Mutating a nanobody against a Bacteroidota N-terminal domain-containing protein

The surface covered by the starting nanobody was a patch of helices and adjoining loops on an N-terminal domain-containing protein from Bacteroidota. It mixed nonpolar side chains with charged ones and left some backbone open to hydrogen bonding. All structures and binding effects described here were computed, not measured.

Target sequence: MKKYDPERHRQRLSDLMAQSNKVAQLVKEGTFNTINEALIECIYKADGHNEFYSFNEWKKRGARVKKGSEAFCLWGQPIPRTVKRENGEEDEKDFFPMAYVFSNLQVVTEDTK

Starting nanobody: QVQLVESGGGLVQAGGSLRLSCAASGYTSSIYQMGWYRQAPGKERELVAGINTFIDMTYYADSVKGRFTISRDNAKNTVYLQMNSLKPEDTAVYYCAAKSISRVGKLYWGQGTQVTVSS

Numbering is sequential along each chain and follows no antibody scheme. Target V23, L26, F32, C42 and I43 made up the nonpolar part of the patch, while K22, E41, K45 and D47 supplied the charges. Each variant was built on the best design so far, and its mutations were carried forward only where stated.

The first variant combined M57R in CDR2 with K99Q and S102L in CDR3. Binder K99 had hydrogen-bonded to the backbone of target K45, while M57 and S102 had no consistent partners. The modelled interaction became much weaker. No reliable pose emerged, and although losing the K99 bond may have mattered, the three mutations could not be separated.

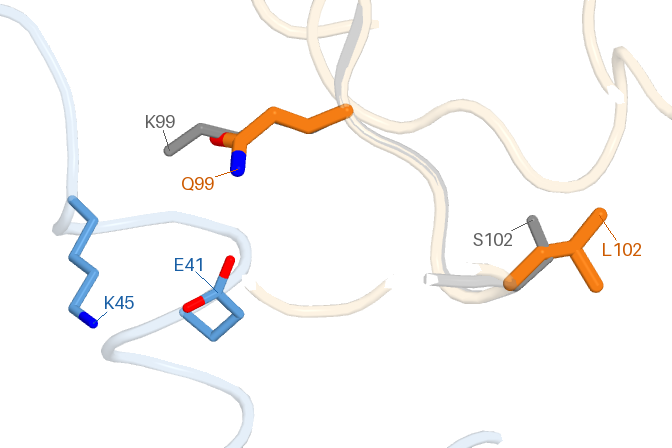
K99Q and S102L on the earlier pose, with old side chains in gray, new ones in orange, and target E41 and K45 in blue. Each close-up shows one of several predicted models, with close polar atoms joined by dashes; the description keeps to bonds found in a majority of the models.

N52I and F54L changed CDR2 together. Binder N52 had bonded to the backbone of target C42, and F54 had rested against target K22, V23, C42 and I43, its own backbone bonding to K22. The pair weakened the modelled interaction. The binder's placement became uncertain, perhaps because a hydrogen bond and a broad aromatic contact were removed at once.

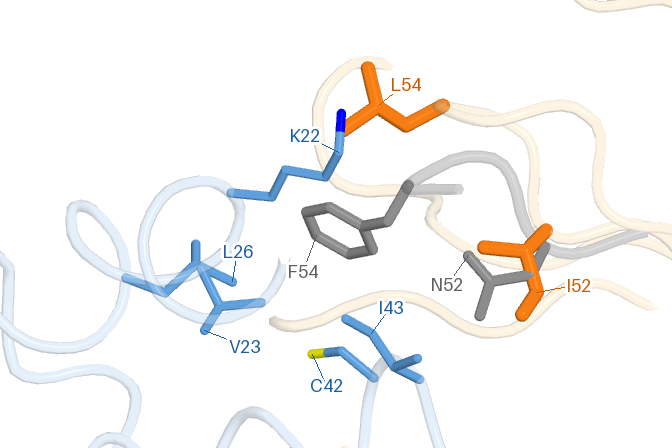
N52I and F54L on the earlier pose, with target K22, V23, L26, C42 and I43.

Y59K replaced a CDR2 tyrosine that lay against target A46 and D47. The result was a much weaker modelled interaction, with no dependable pose. Lysine might have paired with D47, so the loss suggested that this loop was better served by a flat ring than by an opposite charge.

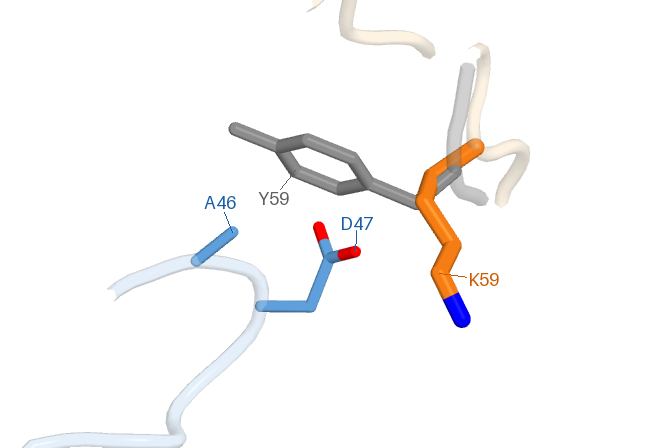
Y59K beside target A46 and D47.

Y32L was paired with F54H. In CDR1, Y32 had hydrogen-bonded to target E41 and packed against E41 and C42, while binder F54 covered the area around target V23 and I43. The modelled interaction weakened sharply, and the complex could not be predicted with confidence. Leucine lacks the tyrosine hydroxyl and histidine is more polar than phenylalanine, so either could have contributed.

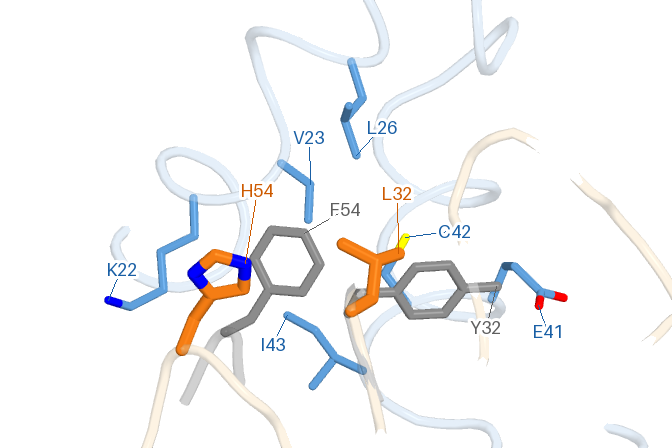
Y32L and F54H on the earlier pose, with target K22, V23, L26, E41, C42 and I43.

Next came N52D and G105V, at the asparagine bonded to target C42 and a CDR3 glycine that grazed target E41. The modelled interaction was weaker and the pose unresolved. A negative charge may have suited the target backbone poorly, or valine may have crowded the space that glycine left open.

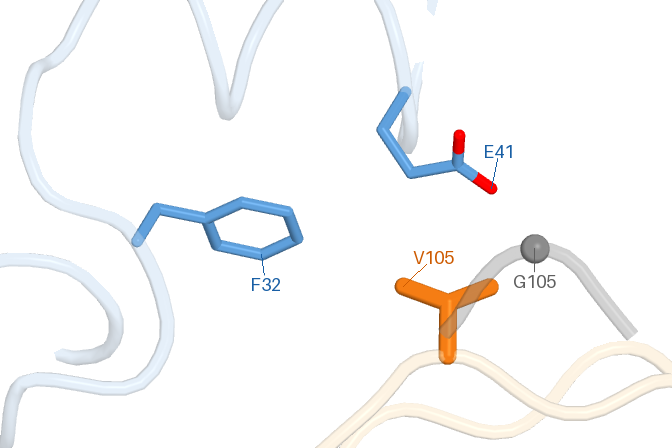
G105V on the earlier pose, with target F32 and E41.

Y32H and F54I altered the two aromatic residues that met target C42, one also reaching E41 and the other K22, V23 and I43. A large weakening of the modelled interaction followed. There was no trustworthy pose to inspect, but the smaller side chains may have fallen short of the original contacts.

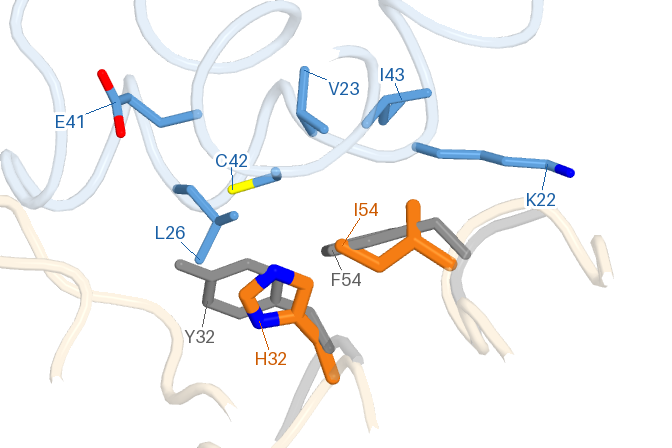
Y32H and F54I with target K22, V23, L26, E41, C42 and I43.

Another variant carried F54L, S100A and I101T. Binder F54 had spanned target K22, V23, C42 and I43, S100 had no lasting contact, and I101 had leaned on target L26. The modelled interaction grew stronger, and all three mutations were kept. L54 only brushed K22, V23 and C42, A100 remained without a partner, and T101 packed against target T31 as well as L26. That added contact may have helped, but no mutation could be credited alone, and F54L had also appeared in a weaker variant.

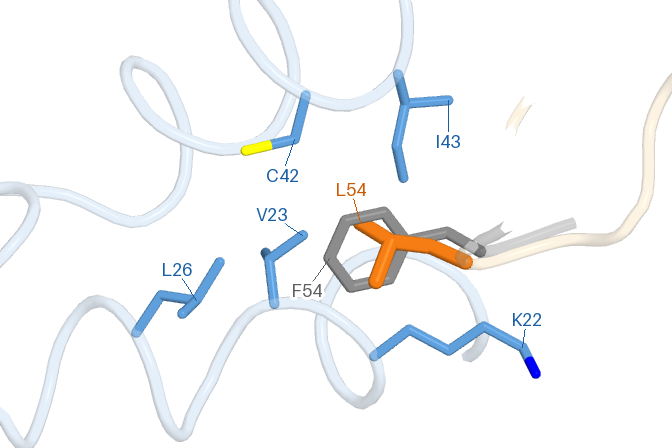
F54L among target K22, V23, L26, C42 and I43.

K99H changed a lysine that, in the new best design so far, lightly touched target E41 and K45. This made the modelled interaction much weaker. The binder adopted another pose, with H99 bonding to target D94 and the backbone of K93 and packing against D94 and F95. The long, charged lysine may have supported the original pose more than its light contacts implied.

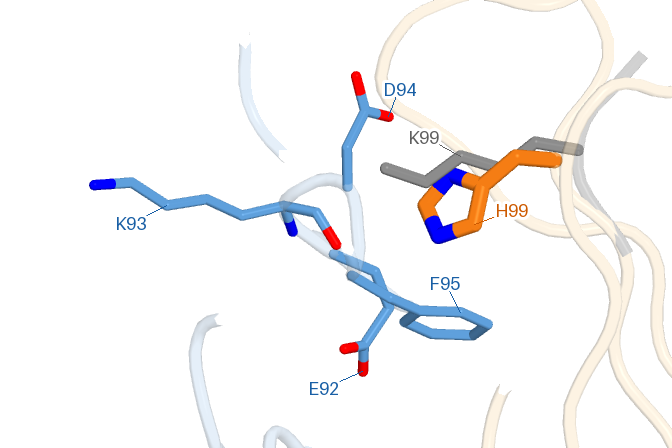
K99H with the binders overlaid, beside target E92, K93, D94 and F95.

Y32I and Q33K changed neighbors in CDR1, which had bonded to target E41 and the backbone of target K45, respectively. The modelled interaction came out far weaker. I32 retained only the packing against C42, while K33 bonded to the E41 and K45 backbones and also touched C42. In CDR3, T101 traded target T31 for F32, R103 gained a salt bridge to target E37, and V104 lost its hold on target F32 and E41. The new contacts apparently did not repay those losses.

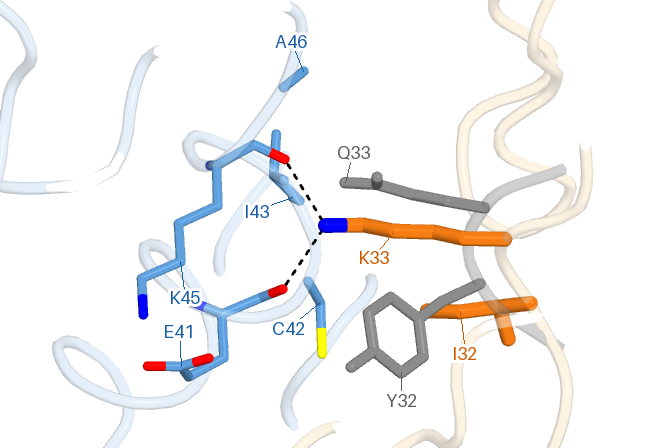
Y32I and Q33K with target E41, C42, I43, K45 and A46.

I55K put a lysine where a CDR2 isoleucine had rested on target I43. The modelled interaction weakened greatly, leaving no credible pose. A positive charge probably fitted badly beside nonpolar I43 and close to target K22.

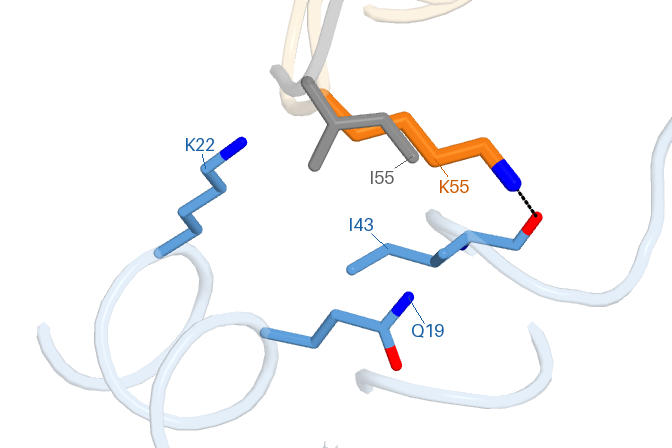
I55K near target Q19, K22 and I43.

Y59F and K99L removed the hydroxyl from the ring on target A46 and D47 and the charge from the side chain near target E41 and K45. The modelled interaction was much weaker. The binder had shifted, placing F59 against target P78 and F96, and L99 against target D94. Since K99H alone had also changed the pose, loss of the lysine was a plausible cause, though Y59F was not tested separately.

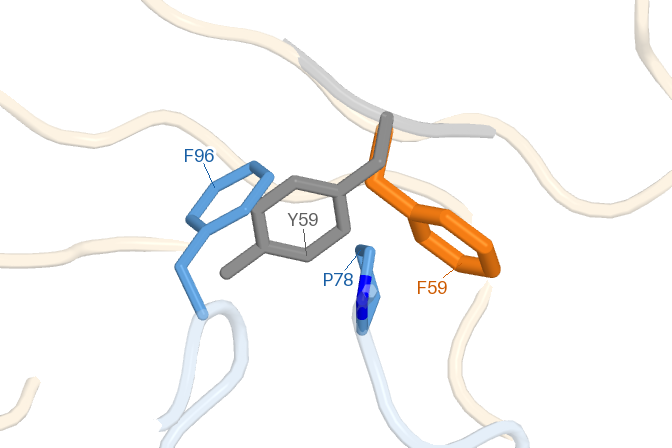
Y59F with the binders overlaid, beside target P78 and F96.

M57R was then tried alone, at a methionine with no persistent target contact. It strengthened the modelled interaction and joined the best design so far. R57 made glancing contact with target Q19 and I43, too little to explain the gain clearly. In hindsight, the first variant's loss more likely came from K99Q or S102L, although the surrounding sequence had since changed.

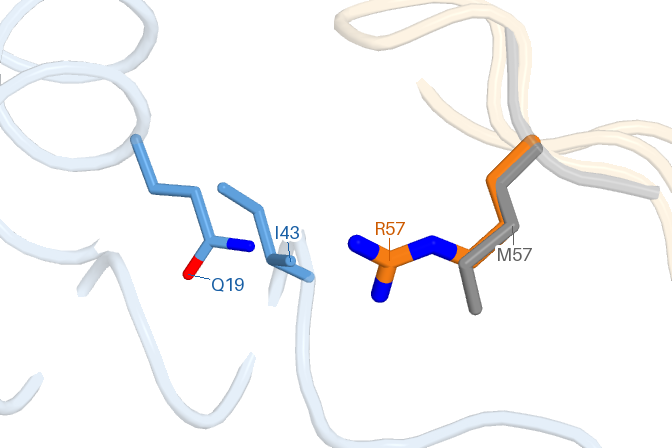
M57R near target Q19 and I43.

Y59W and G105F enlarged both the ring on target A46 and D47 and the glycine skimming target E41. They left the modelled interaction far weaker. The binder could not be placed reliably, possibly because one or both positions lacked room for the added bulk.

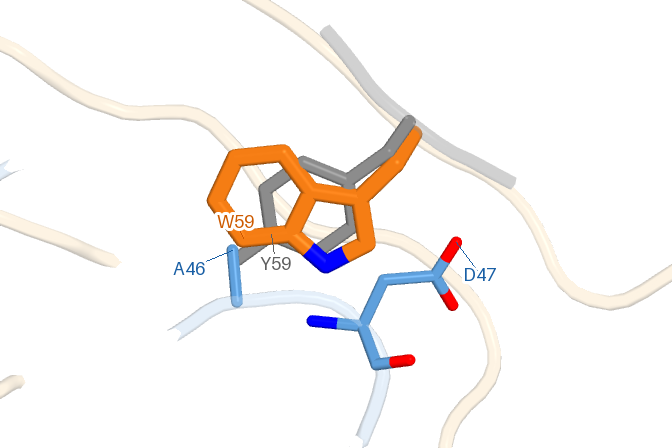
Y59W beside target A46 and D47.

N52I was combined with I55T. Binder N52 had bonded to the backbone of target C42, and I55 now lay against target K22 and I43. The modelled interaction became stronger, so both were carried forward. I52 packed against I43, T55 preserved both isoleucine contacts, and the backbone of binder G105 gained a hydrogen bond to target E41. The new packing and bond may have outweighed the bond given up. N52I had earlier been part of a weaker variant with F54L, which was also present here, so that pair's success seemed to depend on the other mutations.

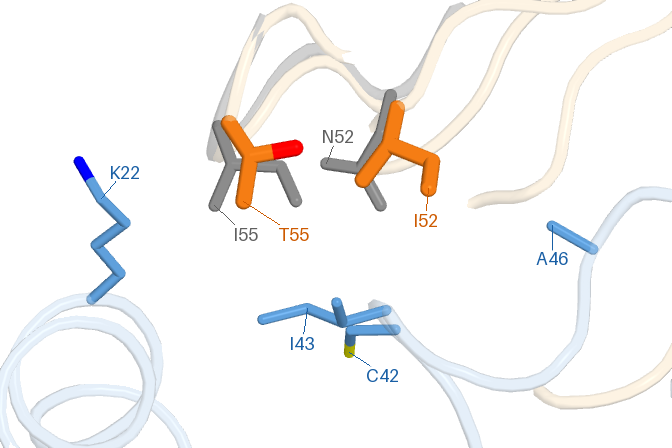
N52I and I55T with target K22, C42, I43 and A46.

T55K replaced the new threonine where it met target K22 and I43. The modelled interaction turned much weaker, and no convincing pose was found. As with I55K, repulsion from K22 or the loss of a compact, branched side chain was a reasonable explanation.

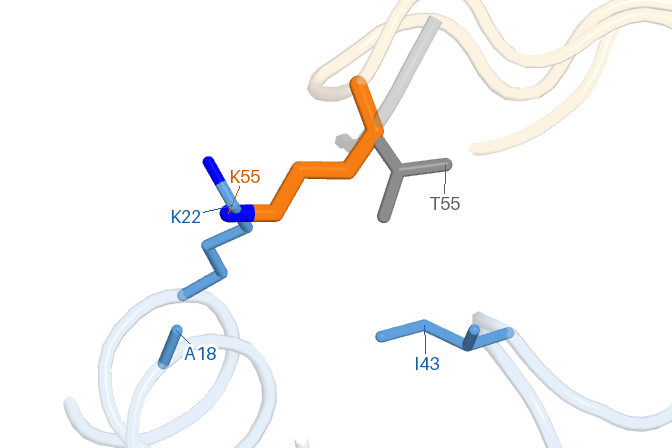
T55K on the earlier pose, with target A18, K22 and I43.

Y32D and L54S substituted the tyrosine on target E41 and C42 and the leucine that brushed target K22, V23 and C42. Together they greatly weakened the modelled interaction, and the pose was left in doubt. Aspartate may have repelled E41, while serine offered little cover for the nonpolar surface.

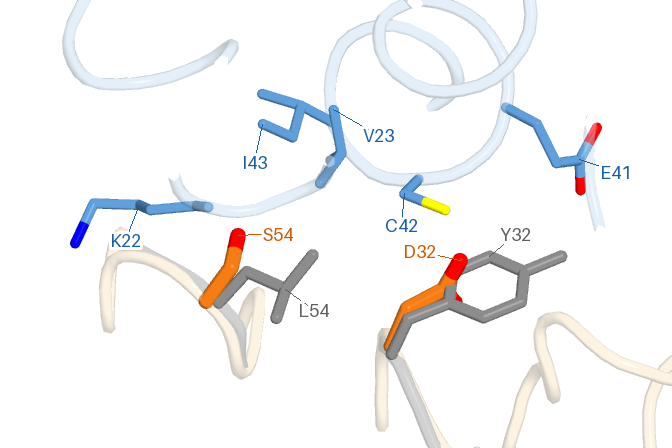
Y32D and L54S on the earlier pose, with target K22, V23, E41, C42 and I43.

The best design overall carried N52I, F54L, I55T, M57R, S100A and I101T. Its modelled interaction was much stronger than that of the starting nanobody, and its interface was predicted with confidence.

Final nanobody: QVQLVESGGGLVQAGGSLRLSCAASGYTSSIYQMGWYRQAPGKERELVAGIITLTDRTYYADSVKGRFTISRDNAKNTVYLQMNSLKPEDTAVYYCAAKATSRVGKLYWGQGTQVTVSS

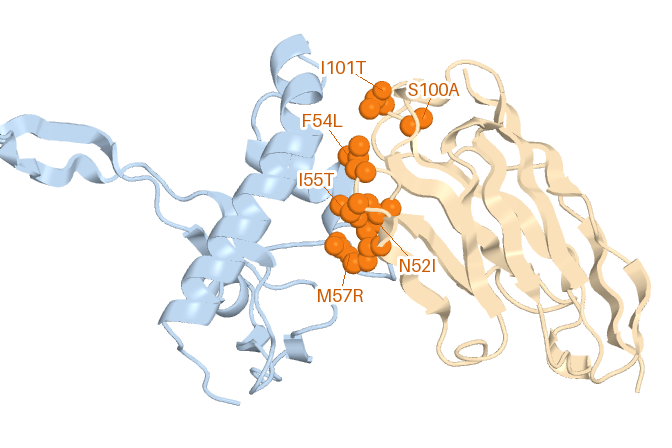
The whole final complex, with the target in pale blue, the binder in pale orange and the side chains changed from the start as orange spheres.

Taken together, the predictions favored a binder that hydrogen-bonded along target E41 to K45 and packed on either side. Binder Y32 and the backbone of G105 bonded to E41, Q33 to the C42 and K45 backbones, and K99 to the K45 backbone. Compact, uncharged side chains did much of the packing, with I52 on target I43, T55 on K22 and I43, T101 on T31, and V104 on F32 and E41. Tyrosine was favored at binder position 59, against target A46 and D47, and arginine was preferred to methionine at 57. Leucine was compatible with position 54, though its own contribution was never isolated.

The predictions argued most clearly against lysine at binder positions 55 or 59 and histidine at 99, each tested alone. Every variant that replaced Y32, Q33 or G105 also had a weaker modelled interaction, but each carried another mutation, so the case for keeping those residues was less direct.